# Nanobody variants against Death on curing protein

Target, Death on curing protein: MAYRVVWSPKAVEDVEAIAAYIARDSPSYAAAVVQRVIEITSKLSEEAKHGRLIPEIEESTIIEQFAYSYRLIYRIESDIVTVAALIHGKRLLYLTD

Starting nanobody (VHH): QVQLVETGGGLVQPGGSLRLSCTASGFTFGIYLDNWVRQAPGKGLEWLSSIYNLVDYATYADSVKGRFTISRDNAKNTLYLQMNSLQPDDTAVYFCARIDYYDVSNPTTYWGQGTQVTVSS

The two are predicted to dock like this:
């Protein structure tokens, strides 16, 4: 069964912030990161379960894959995958809800 | 309702310049890839240039690299194409197109109505 993959507003804000940060030094690398994130998320409809459980929490529905050095965090619920956050690989995910 | 509207086309002599505009309305949050695409008479669609809404980095087709420049003004929700050194084979209808990646499994492409550019003596 294929998942429907959608973005949360927070994840879009994360991408915007990360892209802006990178673009100060390398606009081309910022674009590459955005493109890679889209490539990974476009494959989640069939490959969402290929990611890894995140080490910060014991939650089987929250999974990560890497886009370069960035952690792409998503949640699987029923037939929907929601992209939840994008953070640098050395940072920890803190849940606010 | 989302909408893209192109303006700025017209008649120009060989070697001349034009600046096209594409104004977007009705879009909310998201990751967009904005594109300029043209269709010459009797030909298929030709991709020209792209830029993401989040990154000030553009890509170009070889046929227009160095002559055309894509840019955007996010405050005005407007995409631009500066076209220099125009030649008769640049004559086409020019479209802006926005790929909306909100639903990444099925991204939606929105098209403007197009604006005519004619390069002739």
């Amino acid at each position: 069964m294929a998942y429907r993959v959608v973005w949360s507003p927070k994840a879009v804000e994360d991408v915007e912030a990360i892209a802006a940060y990178i673009a100060r030094d390398s606009p081309s690398y910022a674009a590459a990161v955005v493109q890679r994130v889209i490539e990974i998320t476009s494959k989640l409809s069939e490959e969402a379960k290929h990611g890894r459980l995140i080490p910060e929490i014991e939650e089987s529905t929250i999974i990560e894959q890497f886009a370069y050095s960035y952690r792409l965090i998503y949640r699987i619920e029923s037939d929907i995958v929601t992209v939840a956050a994008l953070i640098h690989g050395k940072r920890l995910l803190y849940l606010t809800d | 309702q989302v909408q893209l509207v192109e303006t700025g086309g017209g008649l120009v002599q060989p070697g001349g310049s034009l600046r096209l505009s594409c104004t977007a309305s009705g879009f909310t949050f998201g990751i967009y890839l904005d594109n300029w695409v043209r269709q010459a008479p009797g030909k298929g669609l030709e991709w020209l240039s792209s830029i993401y809404n989040l990154v000030d980095y553009a890509t170009y087709a070889d046929s227009v690299k160095g002559r055309f420049t894509i840019s955007r003004d996010n405050a005005k929700n407007t995409l631009y194409l500066q076209m220099n050194s125009l030649q008769p084979d640049d004559t086409a209808v020019y479209f802006c197109a926005r790929i909306d990646y909100y639903d990444v499994s099925n991204p939606t492409t929105y098209w403007g109505q197009g604006t005519q550019v004619t390069v002739s003596s």

## The site

The nanobody covered a target strand, Arg4 to Trp7, and the helical surface beside it. CDR1 lay near target Trp7, Val12 and Val15, while CDR2 reached from Val15 across to the helix carrying Ala31 and Val34. CDR3 paired with the strand through backbone hydrogen bonds.

All structures and binding outcomes here came from computed models of the complex, and none was measured. Residues are numbered sequentially along each chain, without an antibody numbering scheme. Each variant was compared with its parent, the best design at that point.

## CDR2 and Tyr101 against the target helix

For tyrosine 57 to arginine with tyrosine 101 to leucine, the prediction was much weaker binding than the parent's. Binder Tyr57 had rested against target Pro27, Ser28 and Ala31, while binder Tyr101 had touched target Ile38 and made a backbone hydrogen bond to Trp7. The variant could not be placed confidently. Losing two aromatic rings may have cost packing, but the effects of the two changes could not be separated.

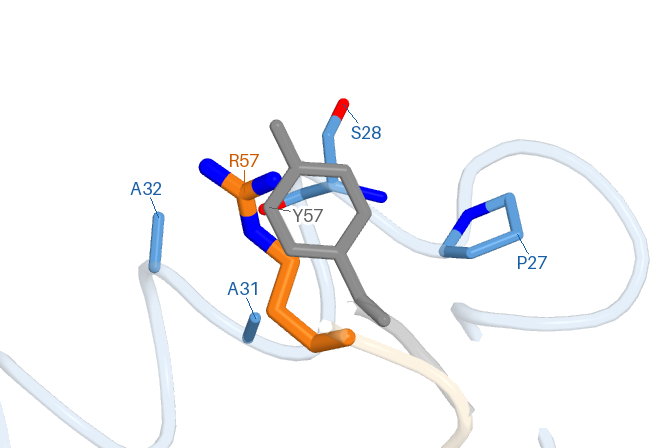
Tyrosine 57 to arginine, laid onto the parent's pose, with the old side chain gray, the new one orange, and target Pro27, Ser28, Ala31 and Ala32 blue. Only one of the repeated predictions is pictured each time, with dashes for its possible hydrogen bonds; some don't hold up in repeat predictions, and the text doesn't count them.

The binder bearing valine 55 to isoleucine was predicted to underperform the parent. Valine had contacted target Ala30, Ala31 and Val34, whereas isoleucine kept only the alanines. In CDR1, Phe29 traded target Pro9 for Glu16, and Ile31 lost target Val15. In this parent, one extra carbon apparently shifted the way the binder sat.

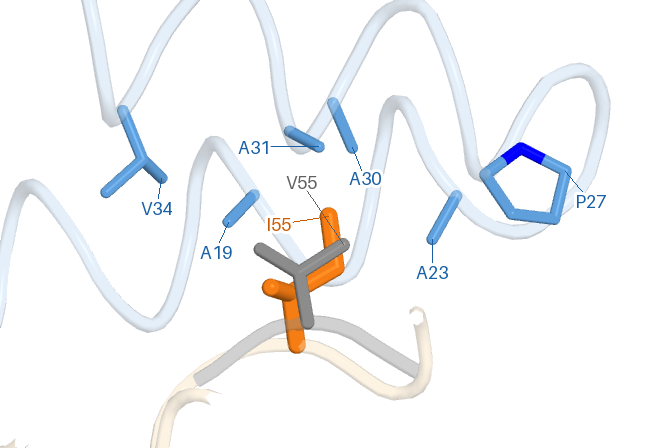
Valine 55 to isoleucine, with target Ala30, Ala31 and Val34.

With tyrosine 52 to threonine and valine 55 to leucine, the computed binding outlook was strongly negative. Binder Tyr52 had covered target Val34 and Gln35, adjoining the patch under binder Val55. No reliable pose emerged. Threonine may have been too short to replace the ring, and leucine an awkward fit against the helix.

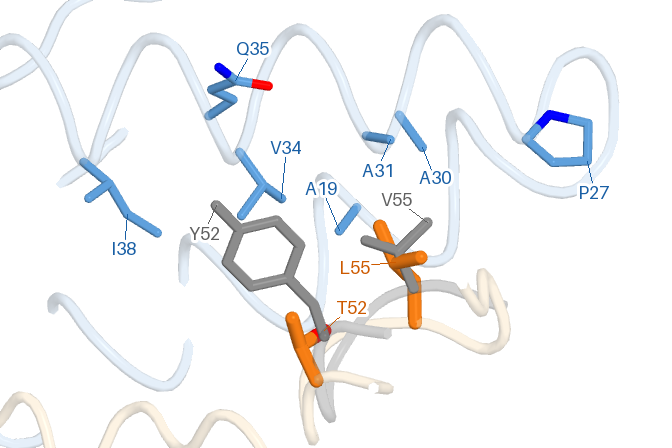
Tyrosine 52 to threonine and valine 55 to leucine, with target Ala31, Val34, Gln35 and Ile38.

Predicted binding was greatly impaired by valine 55 to tryptophan with tyrosine 101 to leucine. The new contacts were uncertain. A bulky indole might have crowded target Ala30, Ala31 and Val34, where valine had fitted, and leucine might have covered target Ile38 less well than tyrosine. Neither change was tested alone.

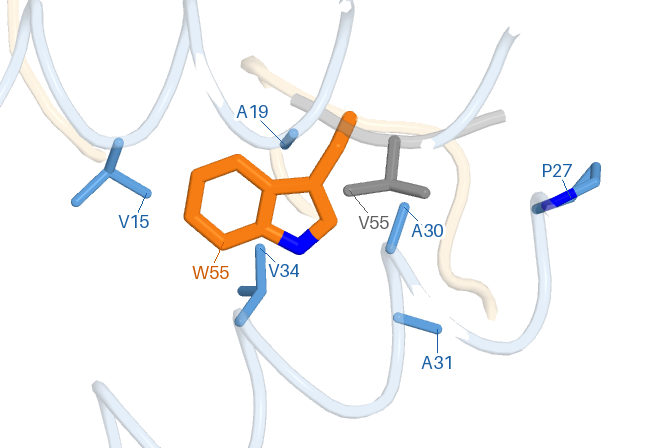
Valine 55 to tryptophan, with target Ala19, Ala30, Ala31 and Val34.

## The three loops around target Trp7, Val15 and Ala31

For glycine 30 to leucine with isoleucine 31 to leucine, the prediction was weaker binding than the parent's. Binder Gly30 had only grazed target Val12, and binder Ile31 had lain against target Trp7 and Val15. Without a dependable pose, the reason stayed unclear. The loop may have needed glycine's backbone freedom or isoleucine's particular shape.

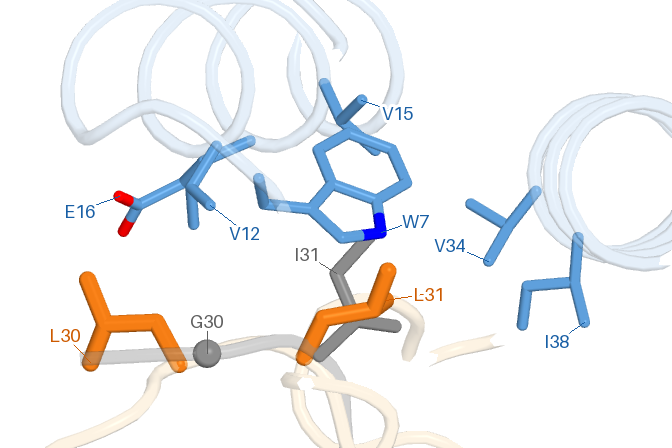
Glycine 30 to leucine and isoleucine 31 to leucine, with target Trp7, Val12 and Val15.

The binder bearing tyrosine 57 to glutamine and tyrosine 102 to glycine was predicted to fall far short of the parent. Binder Tyr102 had packed against target Val6 and Trp7 and shared a backbone hydrogen bond with Trp7. Glycine can form that bond, but it offers no side chain for packing and makes a strand more flexible. The ring over target Pro27 was also gone, and no clear pose showed which loss mattered.

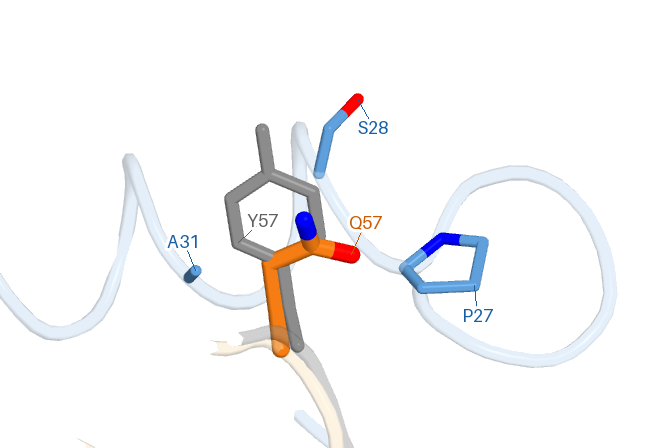
Tyrosine 57 to glutamine, with target Pro27, Ser28 and Ala31.

With tyrosine 101 to aspartate alone, the modelled binding outlook was far poorer than the parent's. The variant had no trustworthy pose. Aspartate could in principle have kept the backbone hydrogen bond to target Trp7, so the side chain was the likelier cause: a short, charged group is a poor substitute for a ring beside the target's nonpolar Ile38. A need for that ring would also fit both variants carrying Leu101.

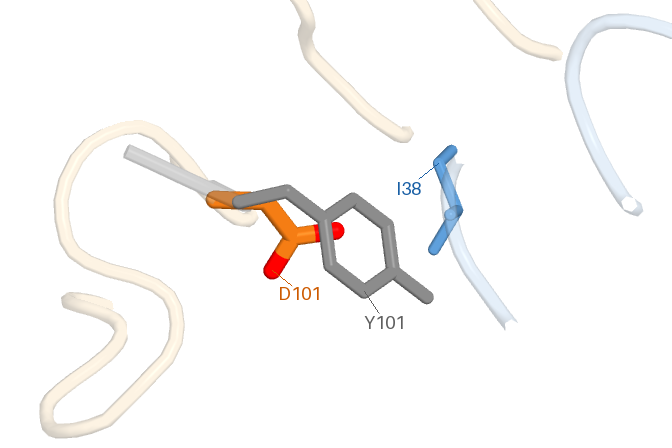
Tyrosine 101 to aspartate, with target Ile38.

Computed binding was severely impaired by leucine 54 to threonine with tyrosine 102 to arginine. Binder Leu54 had contacted target Val15 and Glu16, and binder Tyr102 had covered target Val6 and Trp7. Both replacements were more polar and may have suited these largely hydrophobic patches less well, although the model gave no firm placement to check this against.

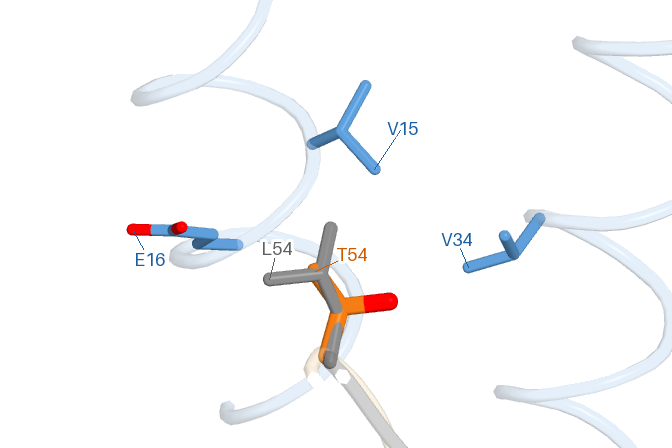
Leucine 54 to threonine, with target Val15, Glu16 and Val34.

For valine 55 to leucine on its own, the prediction was weakened binding. The contacts with target Ala30, Ala31 and Val34 gave way to an uncertain pose. Leucine is also hydrophobic but branches farther from the backbone, so shape probably mattered here. The drop was smaller than when this change had accompanied tyrosine 52 to threonine, suggesting that the threonine had carried its own cost.

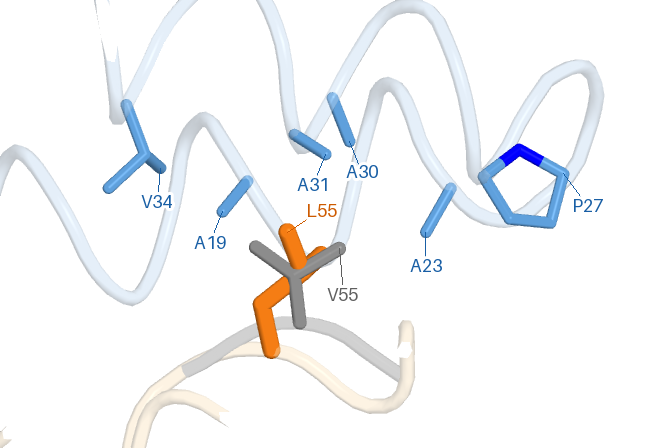
Valine 55 to leucine, with target Ala30, Ala31 and Val34.

## CDR3 along the target strand, with CDR2 on the helix

The binder bearing tyrosine 57 to asparagine and aspartate 103 to tryptophan was predicted to underperform the parent by a wide margin. Binder Asp103 had formed a salt bridge with target Arg4, which neutral tryptophan could not reproduce. Losing that charge pair was a plausible cause, but the complex was not modelled confidently and position 57 had changed too.

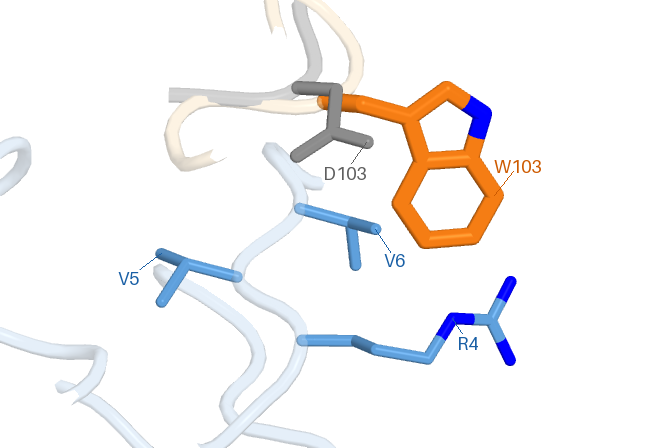
Aspartate 103 to tryptophan, with target Arg4, Val5 and Val6.

With tyrosine 57 to asparagine and serine 105 to isoleucine, the computed binding outlook was positive, and this variant became the parent. Binder Ser105 had hydrogen-bonded to the backbone of target Val5, whereas isoleucine packed against Val5 and Ser45. Binder Asn57 only brushed target Ala31 and Gln35, giving up the tyrosine's packing.

Elsewhere, binder Phe29 exchanged target Pro9 for Glu13 and Glu16, binder Ile31 exchanged target Val15 for Val12, and binder Tyr52 lost target Val34. The added nonpolar contact at 105 may have driven the gain, though neither change was isolated. Since Asn57 was tolerated here, Trp103 became the likelier cause of the preceding variant's decline.

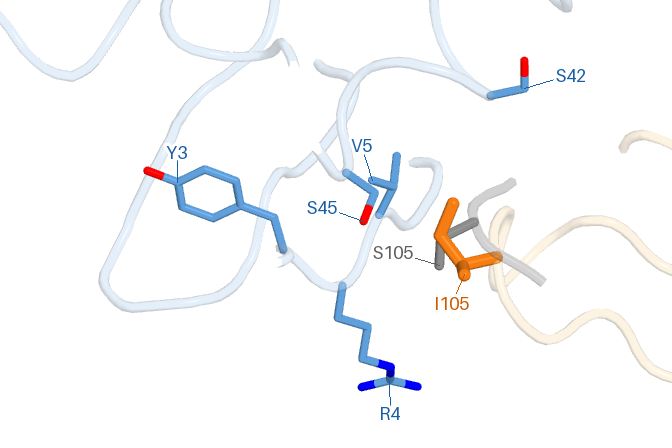
Serine 105 to isoleucine, with target Tyr3, Val5, Ser42 and Ser45.

Predicted binding under tyrosine 52 to phenylalanine and tyrosine 102 to glycine was greatly impaired relative to the new parent. There, binder Tyr52 had rested on target Ile38, and binder Tyr102 had contacted target Val6 while pairing with the Trp7 backbone. The variant's placement was unreliable. Both Gly102 variants had now fared very poorly, consistent with a loosened strand, but a cost from losing the Tyr52 hydroxyl could not be excluded.

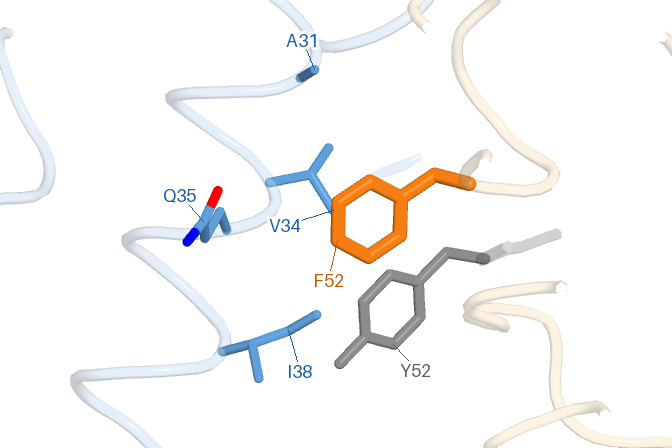
Tyrosine 52 to phenylalanine, with target Ala31, Val34, Gln35 and Ile38.

## CDR1 beside target Val12 and Glu16

For phenylalanine 29 to serine, the prediction was improved binding, and the change was carried forward. The ring had lain against target Val12, Glu13 and Glu16, while serine made only glancing contact with Val12 and Glu16. Reduced contact did not itself explain the gain. A small polar residue may have suited the two glutamates better by leaving them more open to water.

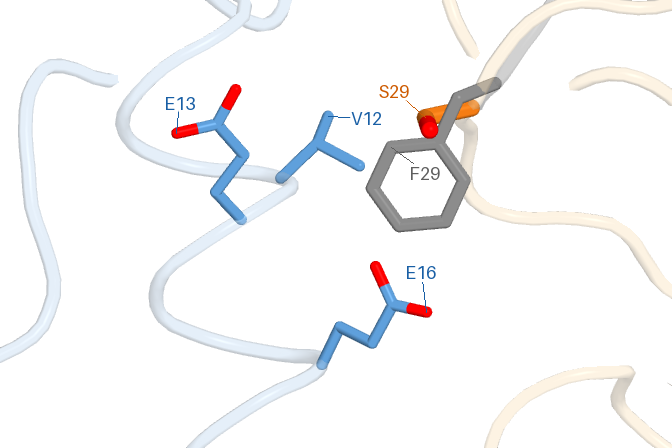
Phenylalanine 29 to serine, with target Val12, Glu13 and Glu16.

## The strand pairing and the neighboring helices

The binder bearing tyrosine 102 to phenylalanine and valine 104 to leucine was predicted to perform far worse than the parent. Binder Val104 had paired with the backbone of target Val5 and fitted against Val5, Thr41 and Ser42, while binder Tyr102 had paired with target Trp7. These seemingly conservative changes left no convincing pose. Leucine is larger than valine and favors strands less, which may have disturbed the pairing, though the missing tyrosine hydroxyl could also have mattered.

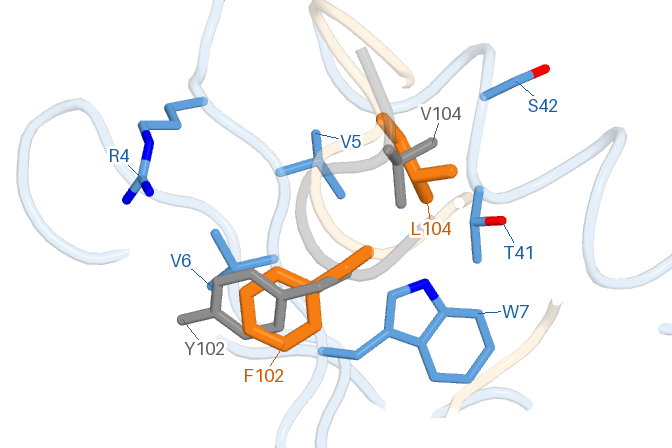
Tyrosine 102 to phenylalanine and valine 104 to leucine, with target Val5, Val6, Trp7, Thr41 and Ser42.

With asparagine 57 to methionine and tyrosine 102 to tryptophan, the modelled binding outlook was negative. Methionine settled against target Ala31 and Gln35, which asparagine had hardly reached. Tryptophan kept the contact with target Val6 and the backbone pairing with Trp7, adding packing on Trp7 and a hydrogen bond to its backbone. The contacts therefore did not account for the decline.

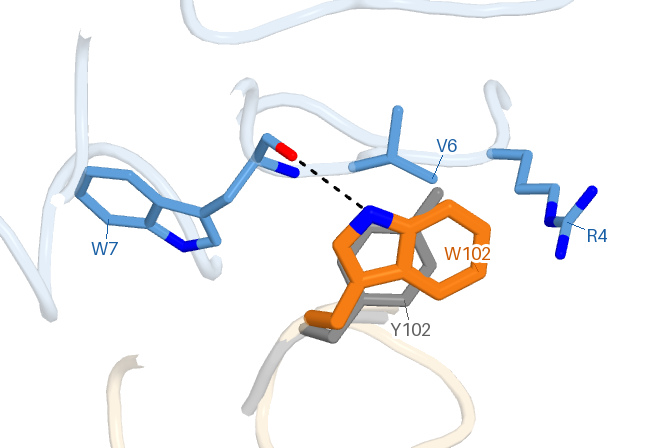
Tyrosine 102 to tryptophan, with target Arg4, Val6 and Trp7.

Predicted binding under leucine 54 to methionine and valine 55 to isoleucine was improved, and both changes were kept. Binder Met54 retained target Val15 and Glu16 and also reached Val34, bridging the two helices. Binder Ile55 held target Ala31 and Val34 but lost Ala30. Isoleucine alone had been unfavorable in the starting design, so its effect seemed to depend on context. The flexible methionine or the earlier changes may have accommodated it, or methionine may simply have outweighed its cost.

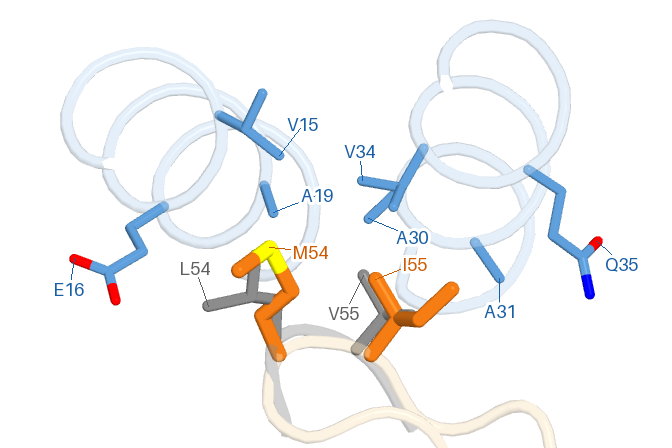
Leucine 54 to methionine and valine 55 to isoleucine, with target Val15, Glu16, Ala31 and Val34.

## The whole interface

The best design combined phenylalanine 29 to serine, leucine 54 to methionine, valine 55 to isoleucine, tyrosine 57 to asparagine and serine 105 to isoleucine. It was predicted to bind far better than the starting nanobody, and its interface was modelled with confidence.

Best design: QVQLVETGGGLVQPGGSLRLSCTASGFTSGIYLDNWVRQAPGKGLEWLSSIYNMIDNATYADSVKGRFTISRDNAKNTLYLQMNSLQPDDTAVYFCARIDYYDVINPTTYWGQGTQVTVSS

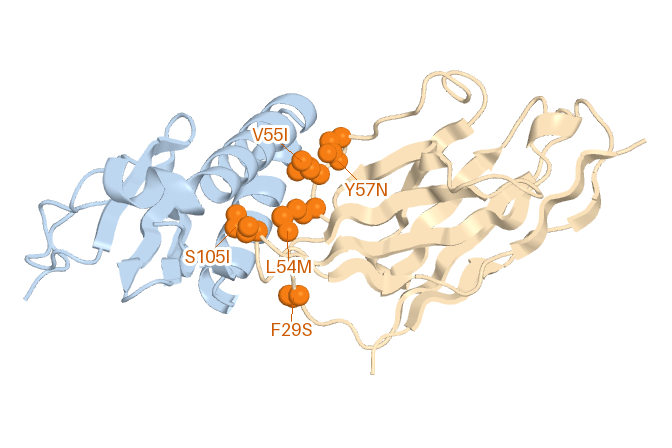
The final complex, with the target pale blue, the binder pale orange and the side chains that differ from the start as orange spheres.

The predictions favored a CDR3 paired with the target strand: binder Tyr102 against target Val6 and Trp7, acidic Asp103 opposite target Arg4, compact Val104 against target Val5, Thr41 and Ser42, and hydrophobic Ile105 against target Val5 and Ser45. They also favored keeping binder Tyr101, although it was not among the final design's main contacts.

On the helices, the preferred binder placed aromatic Tyr52 on target Ile38, flexible Met54 between target Val15 and Val34, and branched Ile55 on target Ala31 and Val34. Binder Ile31 covered target Trp7, while positions 29 and 57 could be small and polar.

The predictions argued against aspartate at binder position 101 and against enlarging Val55 alone in the starting design. Variants that replaced Tyr52, Tyr102, Asp103 or Val104 were also disfavored, though each carried a second change. Added contact alone was a poor guide to predicted binding.